Interviewer: The target is the toxin MazF from Pseudomonadota: MRRGDLVSLPLATVDGAPRLALVIQSDLFAAHPSVTILPVTHEVRNTPLFRVPVNPGERNGLDKPCEVMADKAQTVARSTVGDLLGHLAEEDMLAVSRALAVFLGVV

The starting minibinder is: DEFLRKLREIFEKYKNDEEAKSYFEGLINSYLYLVEENGGDSAEVIKLFIEIVRRHVSFFKGERKEIIEDIIKLSQ

Here is the predicted structure of the unmutated complex.
Amino acid sequence: MRRGDLVSLPLATVDGAPRLALVIQSDLFAAHPSVTILPVTHEVRNTPLFRVPVNPGERNGLDKPCEVMADKAQTVARSTVGDLLGHLAEEDMLAVSRALAVFLGVV
Amino acid sequence: DEFLRKLREIFEKYKNDEEAKSYFEGLINSYLYLVEENGGDSAEVIKLFIEIVRRHVSFFKGERKEIIEDIIKLSQ
Repeated sequence: MRRGDLVSLPLATVDGAPRLALVIQSDLFAAHPSVTILPVTHEVRNTPLFRVPVNPGERNGLDKPCEVMADKAQTVARSTVGDLLGHLAEEDMLAVSRALAVFLGVV
Repeated sequence: DEFLRKLREIFEKYKNDEEAKSYFEGLINSYLYLVEENGGDSAEVIKLFIEIVRRHVSFFKGERKEIIEDIIKLSQ
């Protein structure tokens, strides 16, 4: 797993479907036994200071608009991560990183 | 809400550039979300919003940076 991978969390469901998550930990920790993620929702609010909009793209595995919840970081066991659904484009990951950096106080 | 009125006045400067308009609409929506989550538009919520916006200034150039700078000036 790599930073920017969109994955499923099959033990966490929304409307009977596995929850979507974006991997945000550094690739240096790709084999780490836990994975830090941001939840991804199809509920569009358009509040980009907190939820970063991402549209369907060539390799991201999305079929409709979604938002990455930059204020809801979670750490889960690697064993609970399901399928690799896609990977966010670099521009989208930059937008996520900016919102996360502000929320976490790194800037 | 007097702060919302000031935000909308600044918005008028940028509404004819679609990218700037879209970005600013997102900032206004983020402000309104903060107001809702905190039960009102108190001075503390307004200061929080301006501080969050200010932390983004170094990420951008051009119109987005100008928007942020105009918003920051409301705290001065």

Designer: The structures are modelled, so every effect on binding is a prediction rather than a measurement.

Interviewer: The first candidate is S30D. In binder helix 2, S30 touches target T47, L49 and F50 and hydrogen-bonds to the L49 backbone. Is the variant stronger or weaker?

Designer: Neither, it is predicted to be about on par. Aspartate keeps the hydrogen bond, which may be why, although both it and binder I52 lose touch with target F50. The parent stays.

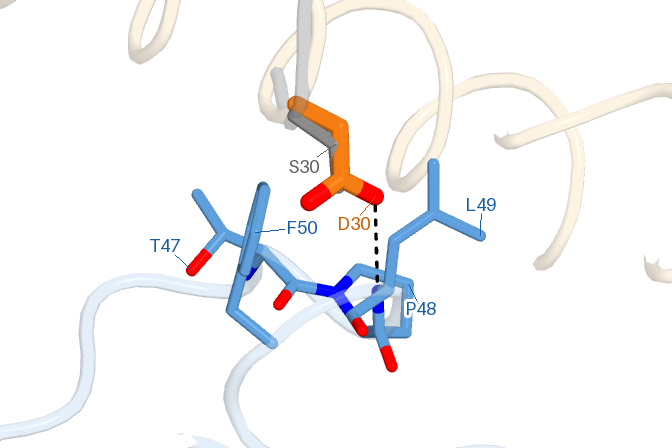
S30D beside target T47, P48, L49 and F50, with the old side chain gray, the new one orange and target residues blue. In every panel, a dashed line is a polar contact in that particular model; the text follows the consensus of the predictions, so the two can differ.

Interviewer: Binder H56, in helix 3, rests against target V102, and F60, in the following loop, against target R98. With H56N and F60G, should we expect improvement?

Designer: No, expect a decline. Asparagine only grazes the target, glycine makes no lasting contact, and binder F59 loses V102. Thinner coverage of the target helix probably costs binding, despite a new salt bridge from binder E36 to target R45.

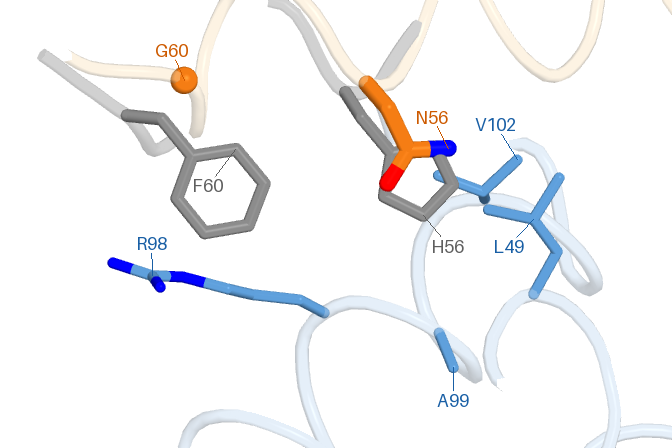
H56N and F60G with target L49, R98, A99 and V102.

Interviewer: Binder F49, in helix 3, lies against target L49. If the parent acquires F49Y, which way does binding move?

Designer: Probably nowhere. Tyrosine keeps the aromatic ring and the leucine contact, so the hydroxyl seems tolerated, though binder Y33 loses its hydrogen bond to target R45.

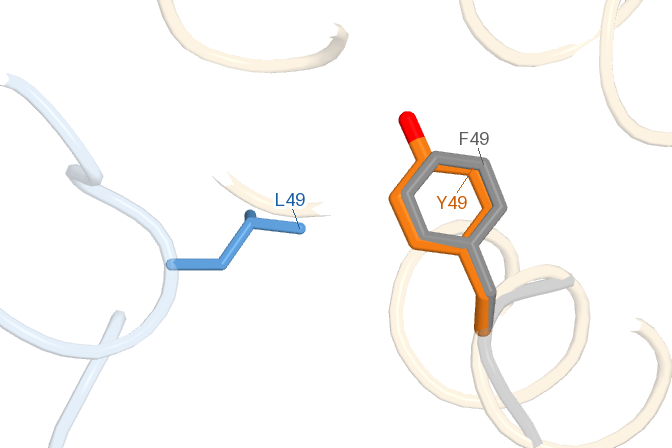
F49Y beside target L49.

Interviewer: Binder G26, in helix 2, just brushes target N46, T47 and P48. Does G26A bind more strongly or more weakly?

Designer: Far more weakly, by prediction, and the complex has no reliable arrangement. The helix likely approaches this target loop so closely that even a methyl group intrudes.

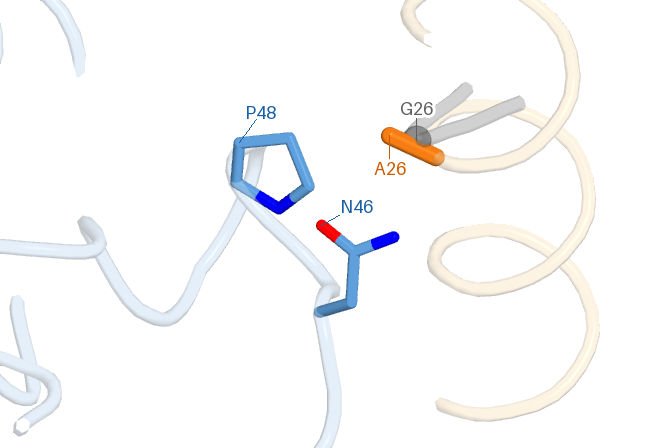
G26A beside target N46 and P48.

Interviewer: Binder H56 touches target V102, and F59 spans target R98, V102 and V107. Should H56F with F59V improve things?

Designer: No, expect a large decline. The new phenylalanine reaches target L49, A99 and V102, while valine loses V102 but forms a backbone hydrogen bond to R98. Moving the ring may spoil the fit, though either replacement could be responsible.

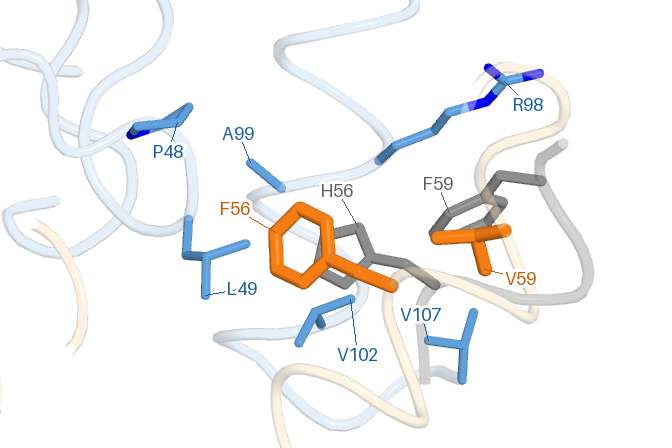
H56F and F59V with target P48, L49, R98, A99, V102 and V107.

Interviewer: Binder L34, in helix 2, meets target F50. Where would L34F take binding?

Designer: Upward, most likely. Phenylalanine keeps that partner, and a broad ring plausibly fits against another ring better than leucine does, even though binder I52 loses target L49. This becomes the parent.

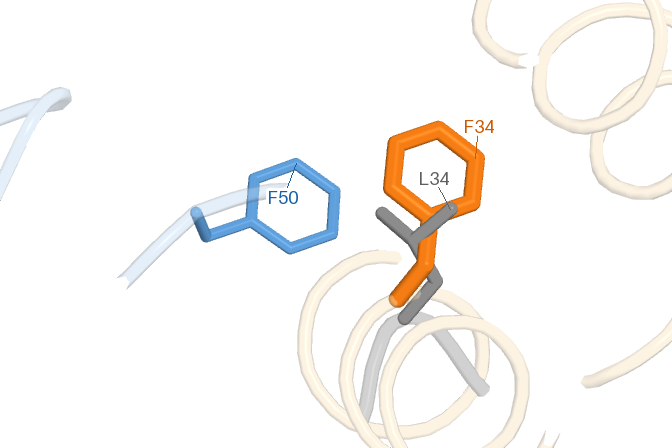
L34F beside target F50.

Interviewer: Next, S30D returns with I68L. Binder S30 still holds the target's T47, L49 and F50, while I68, in helix 4, has no stable target contact. Stronger or weaker?

Designer: Stronger, as modelled, and both replacements carry forward. D30 keeps the backbone hydrogen bond and L68 stays off the target. Binder Y23 gains target P48 and F59 gains a backbone hydrogen bond to R98, but several packing contacts disappear. S30D was neutral in the earlier parent, so I68L or the combination may matter; the contacts don't settle it.

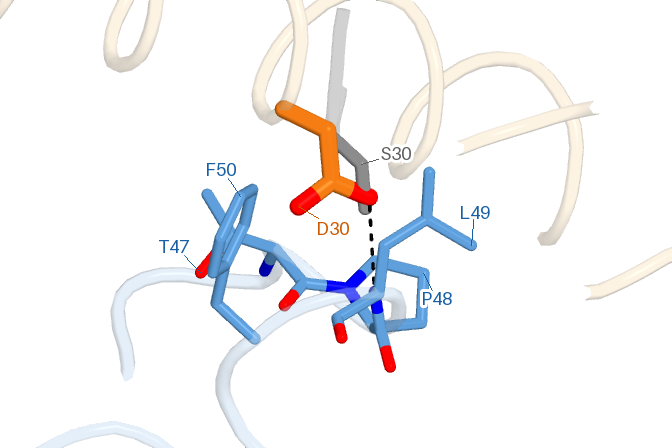
S30D beside target T47, P48, L49 and F50.

Interviewer: Binder L27, in helix 2, touches target L49. R55, in helix 3, touches target V102 and hydrogen-bonds to the V107 backbone. Should L27I with R55K help?

Designer: No, expect no meaningful change. Isoleucine keeps L49, and lysine preserves arginine's interactions while also lying against V107, which binder F59 releases. These look like equivalent exchanges, and the parent stays.

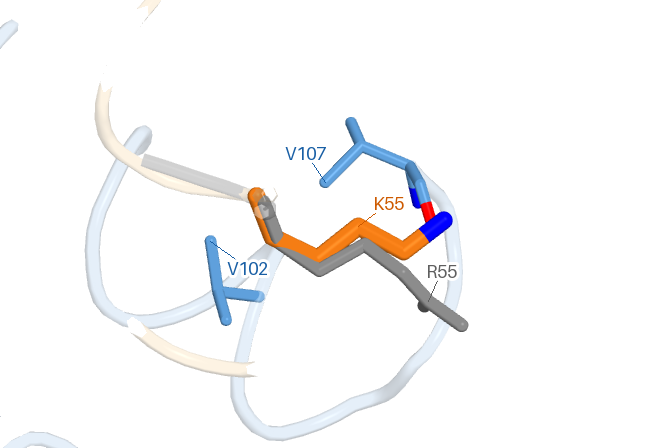
R55K beside target V102 and V107.

Interviewer: Suppose R55K, at that same valine patch, comes with K65R, where the binder's helix 4 has no lasting target contact. Which way does binding go?

Designer: It probably stays flat. K55 makes the same contacts as in the last candidate, binder F59 regains target V102, and R65 stays clear. Both replacements conserve charge, which may explain the indifference.

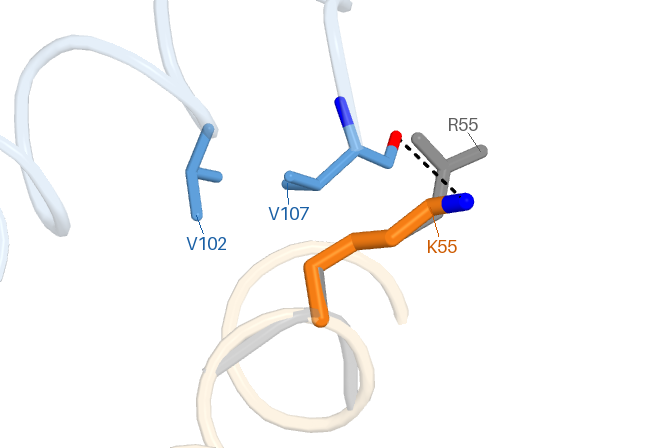
R55K with target V102 and V107.

Interviewer: Binder F49 touches target L49, and R55 reaches target V102 and V107. Is F49K with R55V stronger or weaker?

Designer: Much weaker in the prediction, with no dependable binding arrangement. Lysine brings charge to a greasy contact, and valine is short and cannot hydrogen-bond through its side chain. Either could explain it.

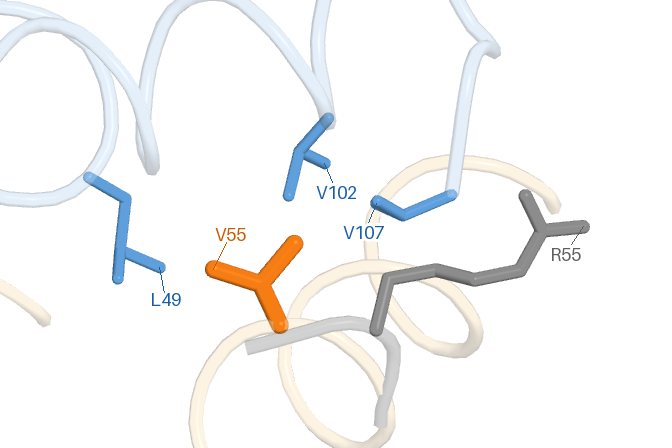
R55V, with the variant laid onto the parent's pose, near target L49, V102 and V107.

Interviewer: Binder G26 skims target N46 to P48, and Y33 lies against target R45 and T47. Should we expect gains from G26F with Y33D?

Designer: No, expect a steep decline, again without a trustworthy pose. Since alanine alone was disruptive at 26, phenylalanine probably crowds the loop. Aspartate could in principle pair with R45, but its effect can't be separated here.

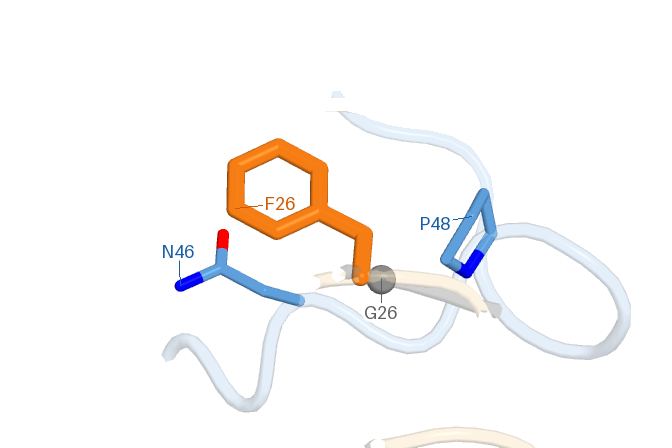
G26F beside target N46 and P48.

Interviewer: What about R55K alone, replacing the binder arginine that meets target V102 and V107? Which direction?

Designer: Probably neither. Lysine keeps the backbone hydrogen bond and touches both valines, and binder F59 regains V102. Either long, positive side chain seems to serve, so the parent is unchanged.

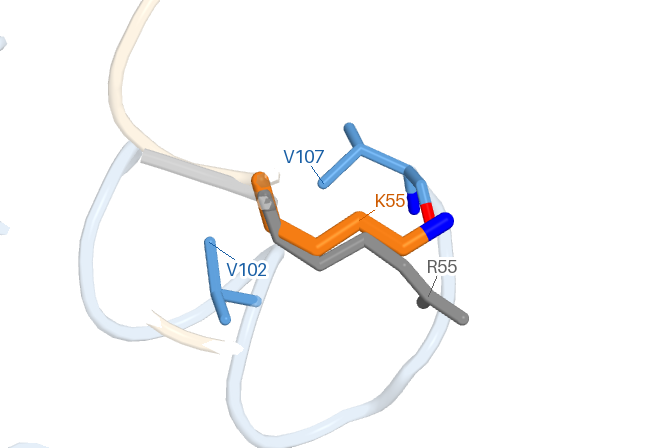
R55K on its own beside target V102 and V107.

Interviewer: In binder helix 2, Y23 touches target P48, while D30 touches target T47 and L49 and bonds to the latter's backbone. Is Y23H with D30E stronger or weaker?

Designer: Predicted to be far weaker. Histidine loses the proline. Glutamate keeps aspartate's contacts, but binder N29 loses its hydrogen bond to the target N46 backbone, and binder F49 loses target L49. The smaller ring or the longer acid may unseat the loop.

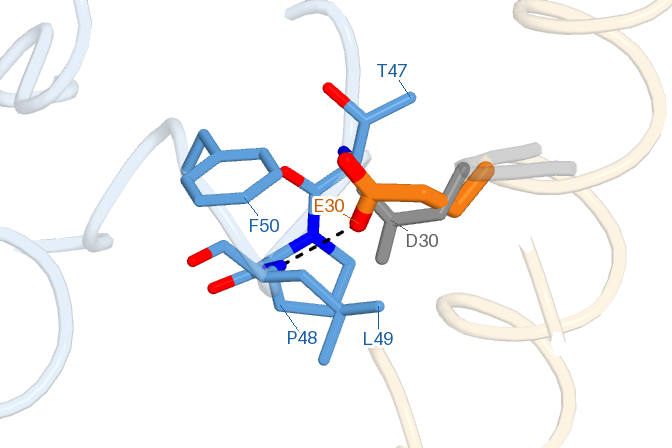
D30E beside target T47, P48, L49 and F50.

Interviewer: Binder D30 holds target T47 and L49, and I52, in helix 3, only grazes target L49, F50 and V102. Should D30Q with I52M improve binding?

Designer: No, expect a large drop. Glutamine keeps the old contacts and methionine settles against F50, so lost contacts don't explain it. Both candidates with a longer residue at 30 fare badly, suggesting limited room, although each carries a second replacement.

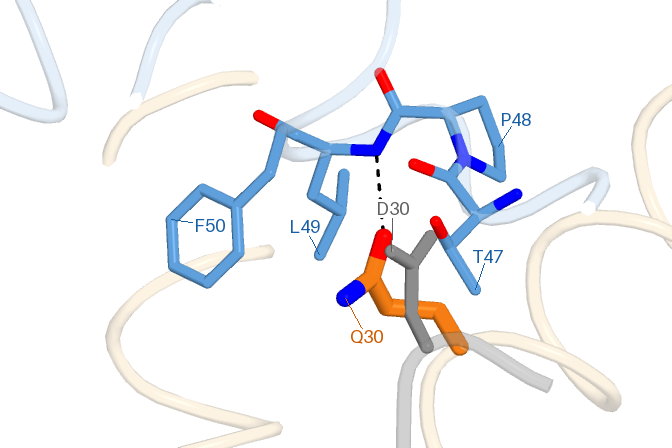
D30Q beside target T47, P48, L49 and F50.

Interviewer: Now R55K joins V57A. Binder R55 meets target V102 and V107, while V57, also in helix 3, has no steady partner on the target. Where does binding move?

Designer: Upward, most likely, and this becomes the parent. K55 touches both valines without the hydrogen bond. Binder D30 gains target P48, F60 regains R98, and F59 trades its backbone hydrogen bond for V102 contact. R55K alone was neutral, which points to V57A, possibly in concert with lysine. A57 stays off the target, so it may act by letting the helices settle differently.

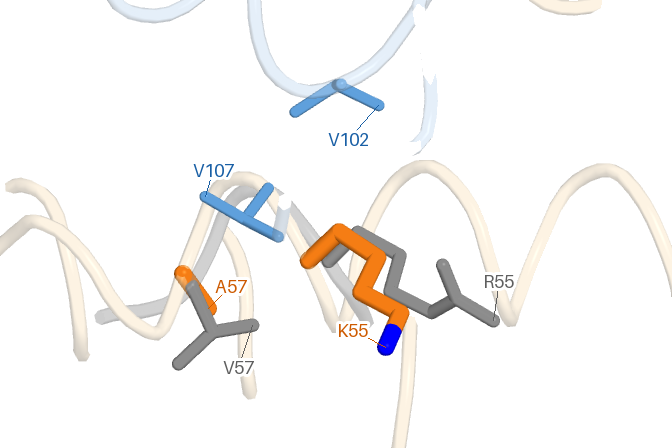
R55K and V57A with target V102 and V107.

Interviewer: Binder Y23 rests on target P48, and D30 contacts target T47 through L49. Is Y23W with D30N stronger or weaker?

Designer: Weaker, according to the prediction. Asparagine keeps the backbone hydrogen bond and adds target F50, but tryptophan scarcely meets P48, and binder F60 loses target R98. Poorer proline packing or the missing charge could be the cause.

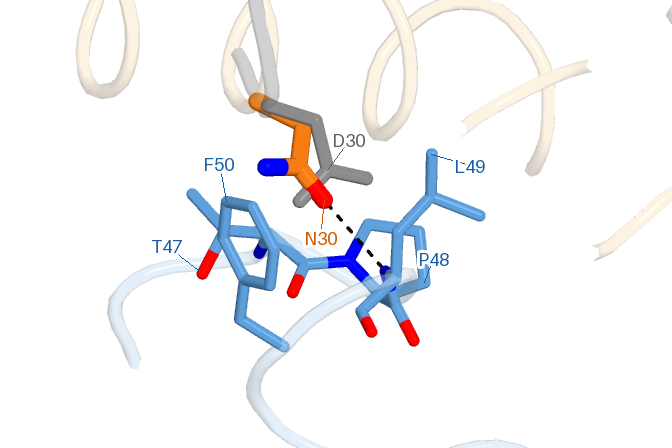
D30N beside target T47, P48, L49 and F50.

Interviewer: Binder L27 touches target L49, and F59 covers target R98, V102 and V107. Should L27M with F59M improve the binder?

Designer: No, expect a sharp decline. M27 adds target P48, but M59 loses V102, as valine did. A flexible chain may cover this patch less well than a ring, though neither candidate isolates position 59.

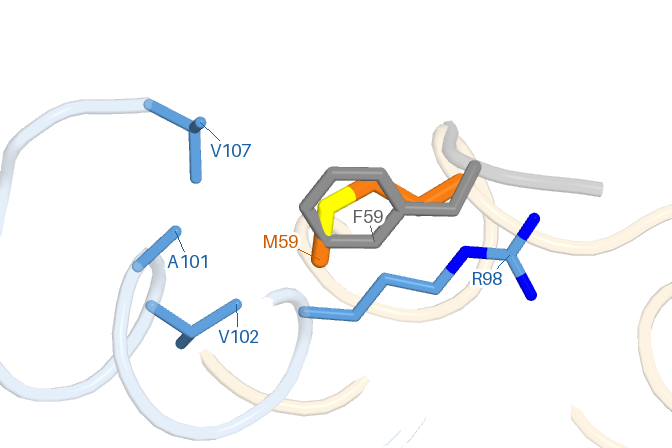
F59M beside target R98, A101, V102 and V107.

Interviewer: Binder E25, in helix 2, lightly brushes target N46. Which way would E25Q move binding?

Designer: Probably nowhere. Glutamine is just as peripheral, so the charge seems unimportant here, and the parent stays.

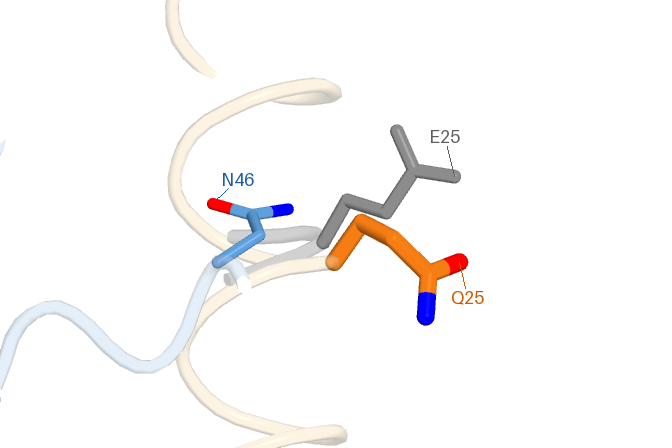
E25Q beside target N46.

Interviewer: Which design is best overall?

Designer: The one carrying S30D, L34F, R55K, V57A and I68L, predicted to bind far better than the start, with a confidently modelled interface: DEFLRKLREIFEKYKNDEEAKSYFEGLINDYLYFVEENGGDSAEVIKLFIEIVRKHASFFKGERKEILEDIIKLSQ

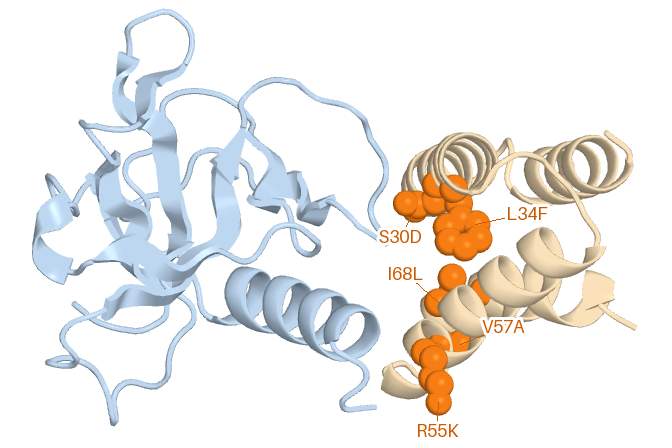
The final complex, with the target pale blue, the binder pale orange and side chains that differ from the start as orange spheres.

Interviewer: What does this target want from a binder?

Designer: The predictions favor a close fit to the target's R45 to F50 loop. On the binder, that means glycine at 26, tyrosine at 23 against the proline, and a short polar residue at 30, serine or aspartate, bonding to the loop's backbone. Binder N29 adds another backbone hydrogen bond, and Y33 covers target R45 and T47. Target L49 suits leucine or isoleucine at binder 27 and an aromatic at binder 49, while target F50 favors phenylalanine at 34.

Around target R98, V102 and V107, the predictions favor keeping binder H56, F59 and F60, with lysine or arginine at 55. Away from the target, A57 and L68 accompany predicted gains. Above all, avoid enlarging G26. Evidence from paired replacements also argues against lengthening residue 30, putting charge at 49, shortening 55, or giving up Y23 or the rings at 59 and 60.